Scientist: The target is a transposase family protein from an unclassified Spiroplasma.

Target sequence: MIKLYFKYFVNYQSIIIDVTESTIQRPKKVKNNIIQEKRKKHTIKTQVIIEKDSKKIISSYFSYGKNHDFKILKNSKTKFLSETTILVDLGYQGIQNIHKNVLLPKRKSKKNPLTKEEKKNNKAISKMRVVIEHVFAILKKFKIISEKYRNRRKKFALRFNLIASIYNLQLLI

Starting binder: DKSEKIKEIFKEFIKEDPDATFYDLVDSVEDVIEELRKSGNHSLAKIIEKYLDEFLKEKKEENK

Modelled complex:
Amino acid sequence: MIKLYFKYFVNYQSIIIDVTESTIQRPKKVKNNIIQEKRKKHTIKTQVIIEKDSKKIISSYFSYGKNHDFKILKNSKTKFLSETTILVDLGYQGIQNIHKNVLLPKRKSKKNPLTKEEKKNNKAISKMRVVIEHVFAILKKFKIISEKYRNRRKKFALRFNLIASIYNLQLLI
Amino acid sequence: DKSEKIKEIFKEFIKEDPDATFYDLVDSVEDVIEELRKSGNHSLAKIIEKYLDEFLKEKKEENK
Repeated sequence: MIKLYFKYFVNYQSIIIDVTESTIQRPKKVKNNIIQEKRKKHTIKTQVIIEKDSKKIISSYFSYGKNHDFKILKNSKTKFLSETTILVDLGYQGIQNIHKNVLLPKRKSKKNPLTKEEKKNNKAISKMRVVIEHVFAILKKFKIISEKYRNRRKKFALRFNLIASIYNLQLLI
Repeated sequence: DKSEKIKEIFKEFIKEDPDATFYDLVDSVEDVIEELRKSGNHSLAKIIEKYLDEFLKEKKEENK
């Protein structure tokens, strides 16, 4: 899998991690078990890490669509400075075991309603996650990323990384 | 300078993927140029096309 680059020492105060999906052409020959999932196995999940304040993409990691978000993070072997604050959604449950400064939303339940402080934290997390969703929306204006990708080789990752690099130069705004 | 950063991206493209060919770089960059043209980003498309042409000239001289 191809990474854009690893720059954990640049703008390390706060980062946001999320995954976006793109559809790819179905494999022509596959072994058993590929057909039964509700979500098509023919997706590419792209893990993107952005620096919160600059909104620059500092890492990309590509996985086929069967892997859960936290597993993709572990497989990427991405390293973070211990003081870096990581903002993620609940798909990253378990990240607290490998990094201390994590902001994860807390889910309310009928038995455990959210405290005032937990509501405040959830709101802050939601606001920051809007940032990465906006980044994904900009990238998805490219049909290469948003529509069915016809090339099944590594060429999706190369096109994604090129588009992400152009975005980082602020040439798409 | 943004032009130097774009040239560095092309160099890293070849370096980062040992299975990528010269053809793969050209094909990928041309696809992005076309997307920029379709979205109305003509000046950016021309800039990237210019640097692709420069990169191709440099690569051709190295392969001689």

Every structure and outcome here is computed by prediction, not measured.

True or false: F10L/S28R changes predicted binding very little.

Colleague: False; it deteriorates sharply, and the mutant gets no reliable placement. Binder F10 in helix 1 grazes target L162, while S28 in helix 2 hydrogen-bonds to target R159. Arginine facing arginine may repel, though neither swap is isolated.

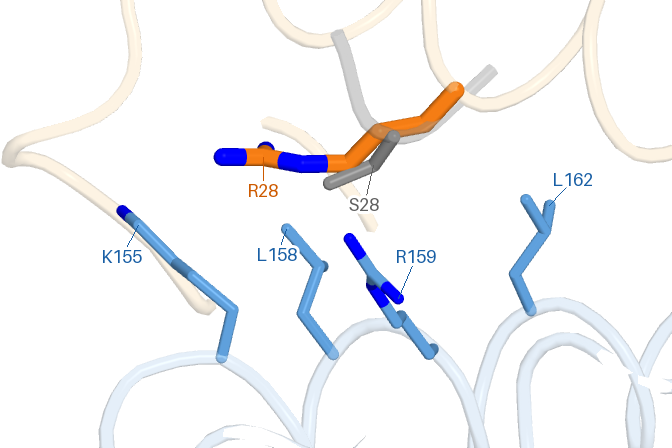
S28R near target K155, L158, R159 and L162, with the old side chain gray, the new one orange and target residues blue. Each close-up shows one of several predicted models, with close polar atoms joined by dashes; the discussion ignores those that don't recur across predictions.

Scientist: D24H/V29L would impair recognition. True?

Colleague: True, severely, with no convincing complex predicted. In helix 2, binder D24 forms a salt bridge with target K155 and V29 rests against target L162. Histidine probably forfeits that charge pairing, and leucine may crowd the fit.

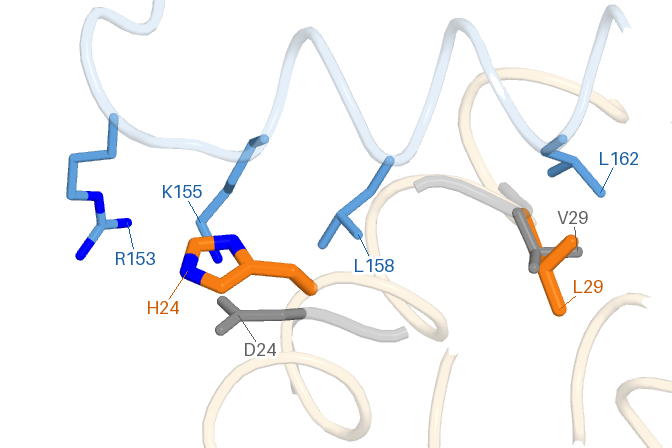
D24H/V29L overlaid on the earlier pose, near target K155, L158 and L162.

Scientist: Would dropping A20E/V32N/L44F mean missing a better binder?

Colleague: No; predicted binding plummets, and the placement is uncertain. Binder A20, in a loop, skims target L158, V32 meets target I163, and L44 in helix 3 meets target L171. Polar asparagine may suit that greasy surface poorly.

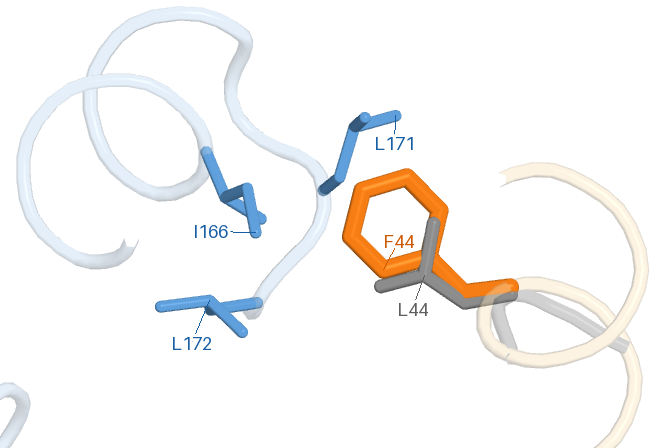
L44F overlaid on the earlier pose, near target I166, L171 and L172.

Scientist: Does E16Q leave binding much as it is?

Colleague: No, predicted binding improves. Binder E16 in helix 1 has no stable partner, whereas glutamine contacts target I2 and hydrogen-bonds to target N161. Its amide can donate as well as accept hydrogen bonds, which may explain the gain. This mutant becomes the incumbent, the design to build on and beat.

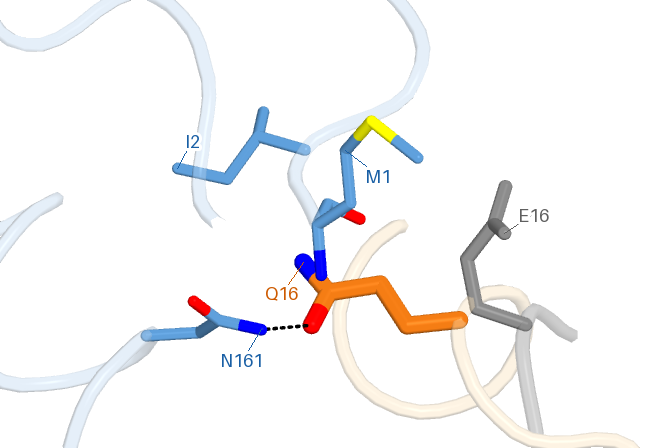
E16Q with target M1, I2 and N161.

Scientist: Would D17E/D19E/E35Q impair recognition?

Colleague: Yes, greatly; no dependable arrangement is predicted. In the binder's loop, D17 brushes target L158 and D19 has no regular partner. E35 in helix 2 lies along target F142, K143 and I144, hydrogen-bonding to the K143 backbone. The contacts don't identify a culprit.

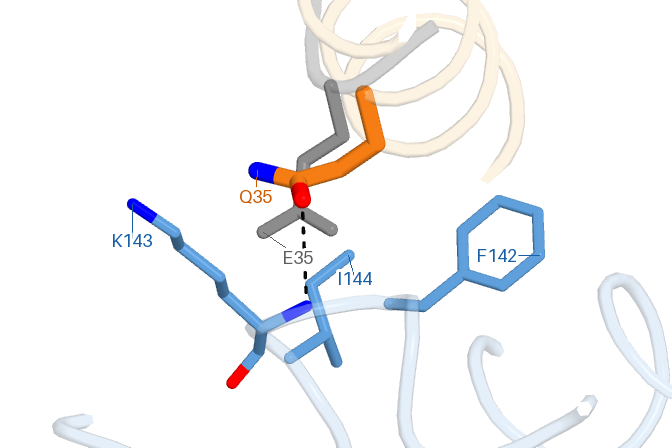
E35Q beside target F142, K143 and I144.

Scientist: I'm tempted to drop K5Q/V32I.

Colleague: Keep it; it is predicted to bind better and becomes the incumbent. Binder position 5 touches target L169 either way. V32 reaches target L162 and I163, and isoleucine adds F142, I144 and I166. The extra carbon plausibly fills a hydrophobic hollow, but the swaps come together and the binder also shifts, losing D31's salt bridge to target R159.

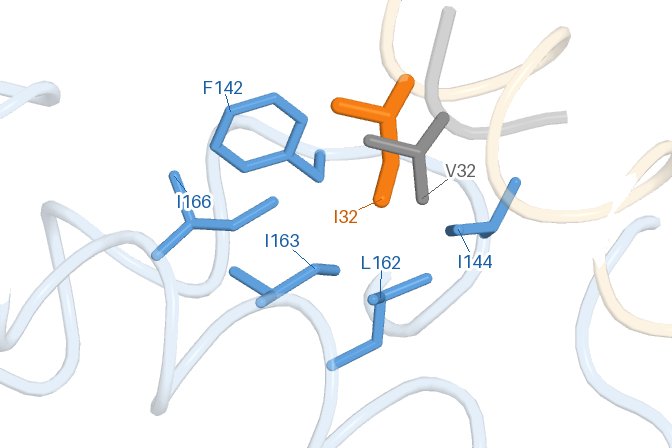
V32I among target F142, I144, L162, I163 and I166.

Scientist: True or false: F13Y/S28D/I48L makes little difference.

Colleague: False; predicted binding improves, so all three carry forward. Binder Y13 retains target L158 and L162, and L48 retains target I166. Where S28 has only marginal contacts, aspartate meets target I144 and forms a salt bridge with R159. That pairing is a likely contributor.

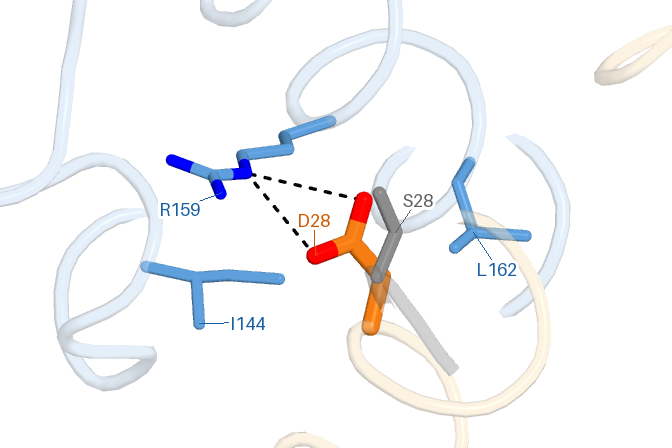
S28D with target I144, R159 and L162.

Scientist: I9F/L36M/I47F would weaken recognition. True?

Colleague: True, by a wide predicted margin. Binder I9 in helix 1 spans target S165 and L169; phenylalanine keeps only S165. M36 preserves the contact with target F142. F47 now reaches target L169, but binder Q5 and I6 lose it, suggesting the rings disturb a close fit.

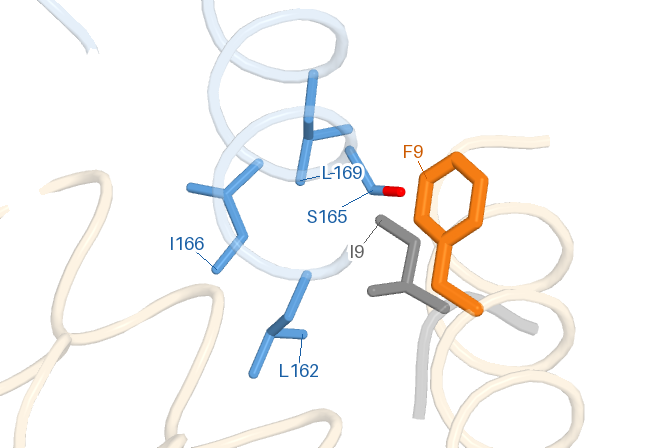
I9F near target L162, S165, I166 and L169.

Scientist: Would I miss anything by dropping D17A/D19E?

Colleague: No; predicted binding falls steeply. In the incumbent, both loop aspartates form salt bridges with target K154, and D17 also touches target L158. Neither replacement holds a lasting contact, and binder Q16 loses its hydrogen bond. Glutamate keeps the charge, so reach may matter too.

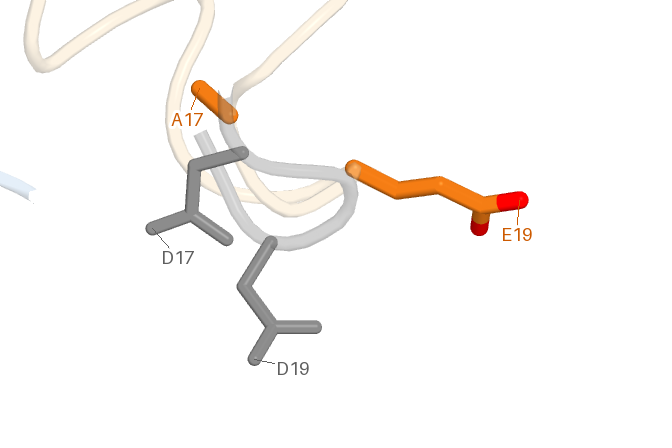
D17A/D19E, with the old binder overlaid on the new pose and no target residue near enough to draw.

Scientist: Surely D28E changes very little?

Colleague: Predicted binding deteriorates badly. Glutamate still pairs with target R159, but leaves target I144 for K155 and L158. The binder shifts, and its Q5 and I6 lose target L169. One extra methylene seems to pull the interface out of register, despite an added salt bridge.

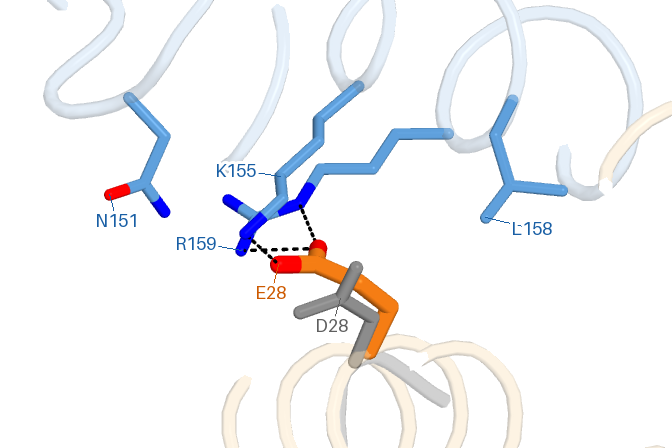
D28E, with the old binder overlaid on the new pose, near target K155, L158 and R159.

Scientist: Would E35L impair recognition?

Colleague: Yes, it is predicted to. Binder E35 lies against target F142 and K143; leucine keeps F142 but trades K143 for K141. Binder Q16's hydrogen bond also goes. This lysine-flanked loop probably prefers a polar partner.

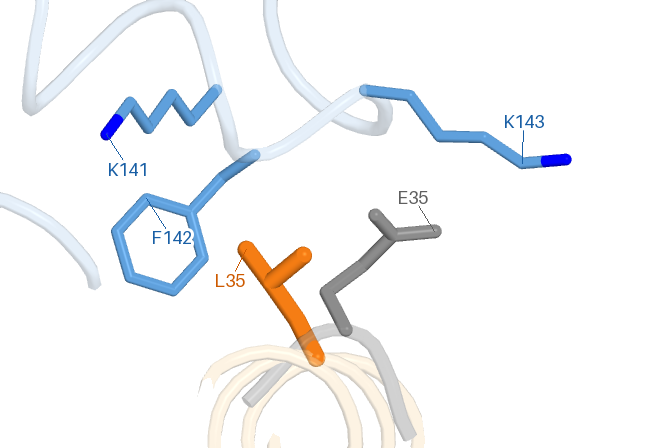
E35L with target K141, F142 and K143.

Scientist: Can I drop I6V/V26G/D31S?

Colleague: Keep it; predicted binding improves, making it the incumbent. Binder V6 has a lighter touch on target L169, and position 26 has no consistent contact either way. S31 gives up a salt bridge to target R150 and only skims target K143 and I144. Binder E35 gains a salt bridge to K143, which may compensate, but the contacts don't fully explain the gain.

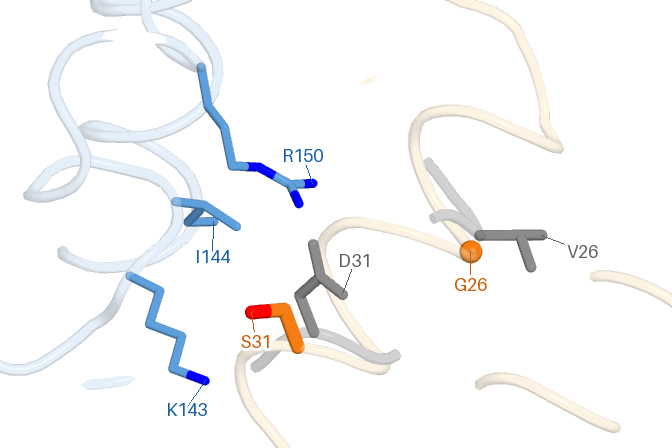
D31S/V26G with target K143, I144 and R150.

Scientist: True or false: S31P/E34D hardly affects binding.

Colleague: False; predicted binding declines. Proline sits more firmly than serine against target I144, and binder position 34 stays unengaged. However, binder D24 and E35 lose their salt bridges to target K155 and K143. Proline lacks a backbone NH and may distort helix 2.

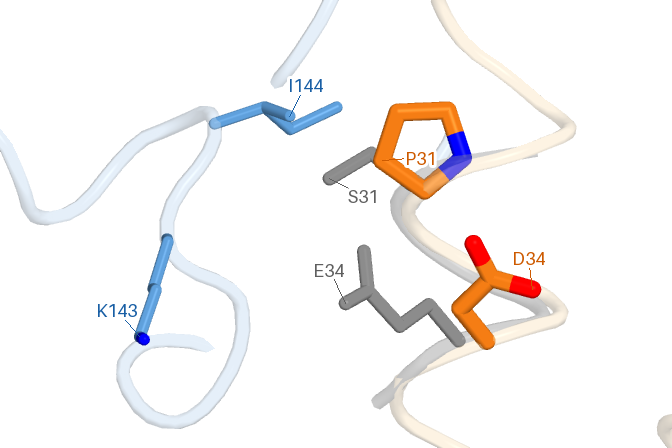
S31P/E34D near target K143 and I144.

Scientist: D28I would hurt recognition. True?

Colleague: True, according to the prediction. Isoleucine cannot form aspartate's salt bridge with target R159 and only grazes it, I144 and L162. Binder D24's salt bridge and Q16's hydrogen bond disappear too. Taken with D28E, this suggests the position needs both negative charge and short reach.

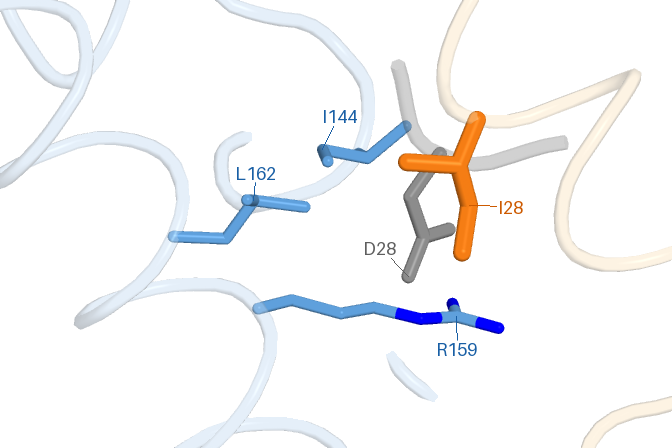
D28I near target I144, R159 and L162.

Scientist: Would skipping I9R/V29H/S31L cost me a better binder?

Colleague: No; predicted binding is far weaker, with no trustworthy placement. Binder I9 and V29 cover target L169 and L162, leucines probably ill-suited to charged or polar partners. The swap at 31 also adds bulk where serine skims target K143 and I144.

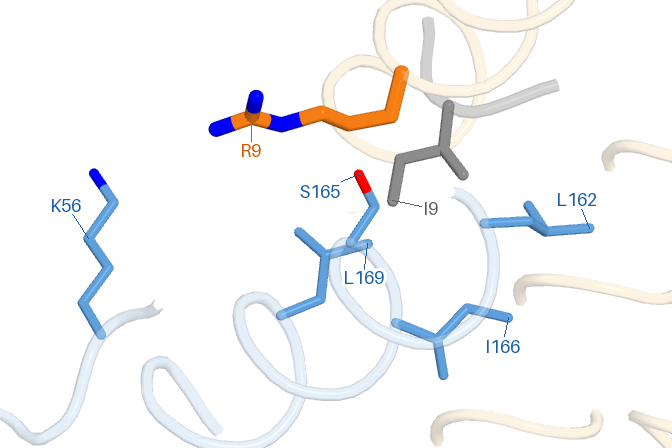
I9R near target K56, L162, S165, I166 and L169.

Scientist: Is binding about the same with E35N?

Colleague: Yes, the prediction holds steady, and the incumbent stays. Asparagine loses the salt bridge to target K143 but keeps target F142 and hydrogen-bonds to the backbone of K141 and K143. Those bonds, which a leucine side chain cannot make, apparently substitute for the charge.

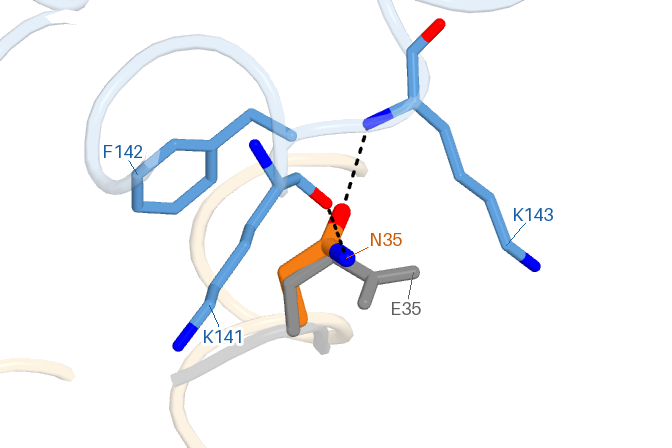
E35N with target K141, F142 and K143.

Scientist: Would I9Y/D17Q impair recognition?

Colleague: Yes, heavily in the model. Tyrosine loses I9's hold on target L169 and merely brushes target K56, S165 and N168. Binder Q17 still touches target L158, but Q16's hydrogen bond goes. As with phenylalanine, a ring at 9 may be too bulky, though neither is tried alone.

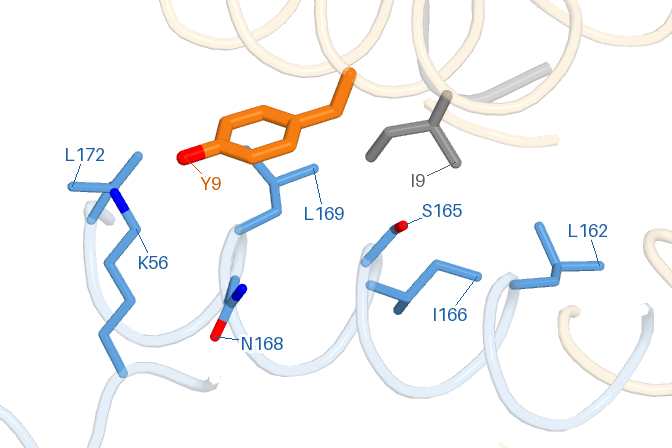
I9Y near target K56, S165, N168 and L169.

Scientist: I'm inclined to drop Q5E/Y13E.

Colleague: Drop it; predicted binding is much poorer. Binder position 5 exchanges faint contacts with target L169 and L172 for one with S165. Y13 covers target L158 and L162, whereas glutamate keeps only L158, and binder I9 loses target L169. Replacing a ring with a charge beside these leucines is probably costly.

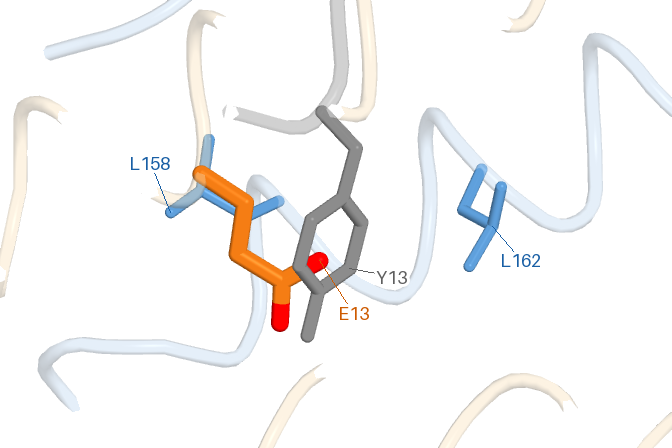
Y13E with target L158 and L162.

Scientist: Which design comes out best?

Colleague: The incumbent, carrying K5Q/I6V/F13Y/E16Q/V26G/S28D/D31S/V32I/I48L. It is predicted to bind far better than the start, with a confidently modelled interface.

Final binder: DKSEQVKEIFKEYIKQDPDATFYDLGDDVESIIEELRKSGNHSLAKILEKYLDEFLKEKKEENK

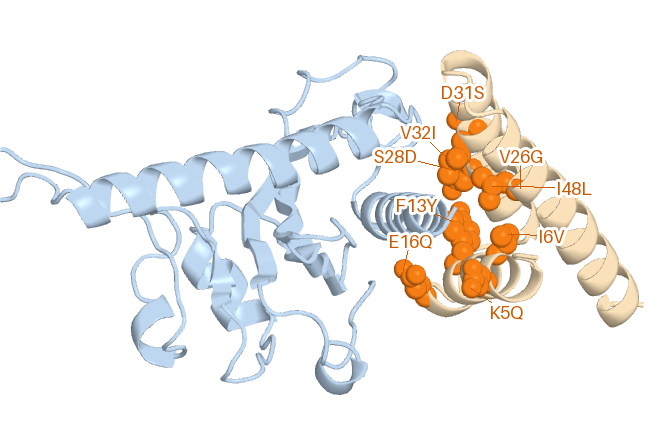
The final complex, with the target pale blue, the binder pale orange and side chains that differ from the start as orange spheres.

Scientist: So what does this target want from a binder?

Colleague: The predictions favor a closely fitted hydrophobic center. Binder I32 nestles among target F142, I144, L162, I163 and I166. Around it, binder I9 covers target S165 and L169, an aromatic at 13 covers L158 and L162, and aliphatic V29, L36 and L48 meet L162, F142 and I166 respectively.

At the edges, they favor precise polar partners: binder Q16 for target N161, D24 for K155, a short acid at 28 for R159, and glutamate or asparagine at 35 for the K143 loop. The binder's loop aspartates at 17 and 19 look worth keeping.

The clearest swaps to avoid are glutamate or isoleucine at 28 and leucine at 35. Combined mutants also caution against rings at 9, polar or charged replacements at 9, 13, 29 and 32, and proline within helix 2.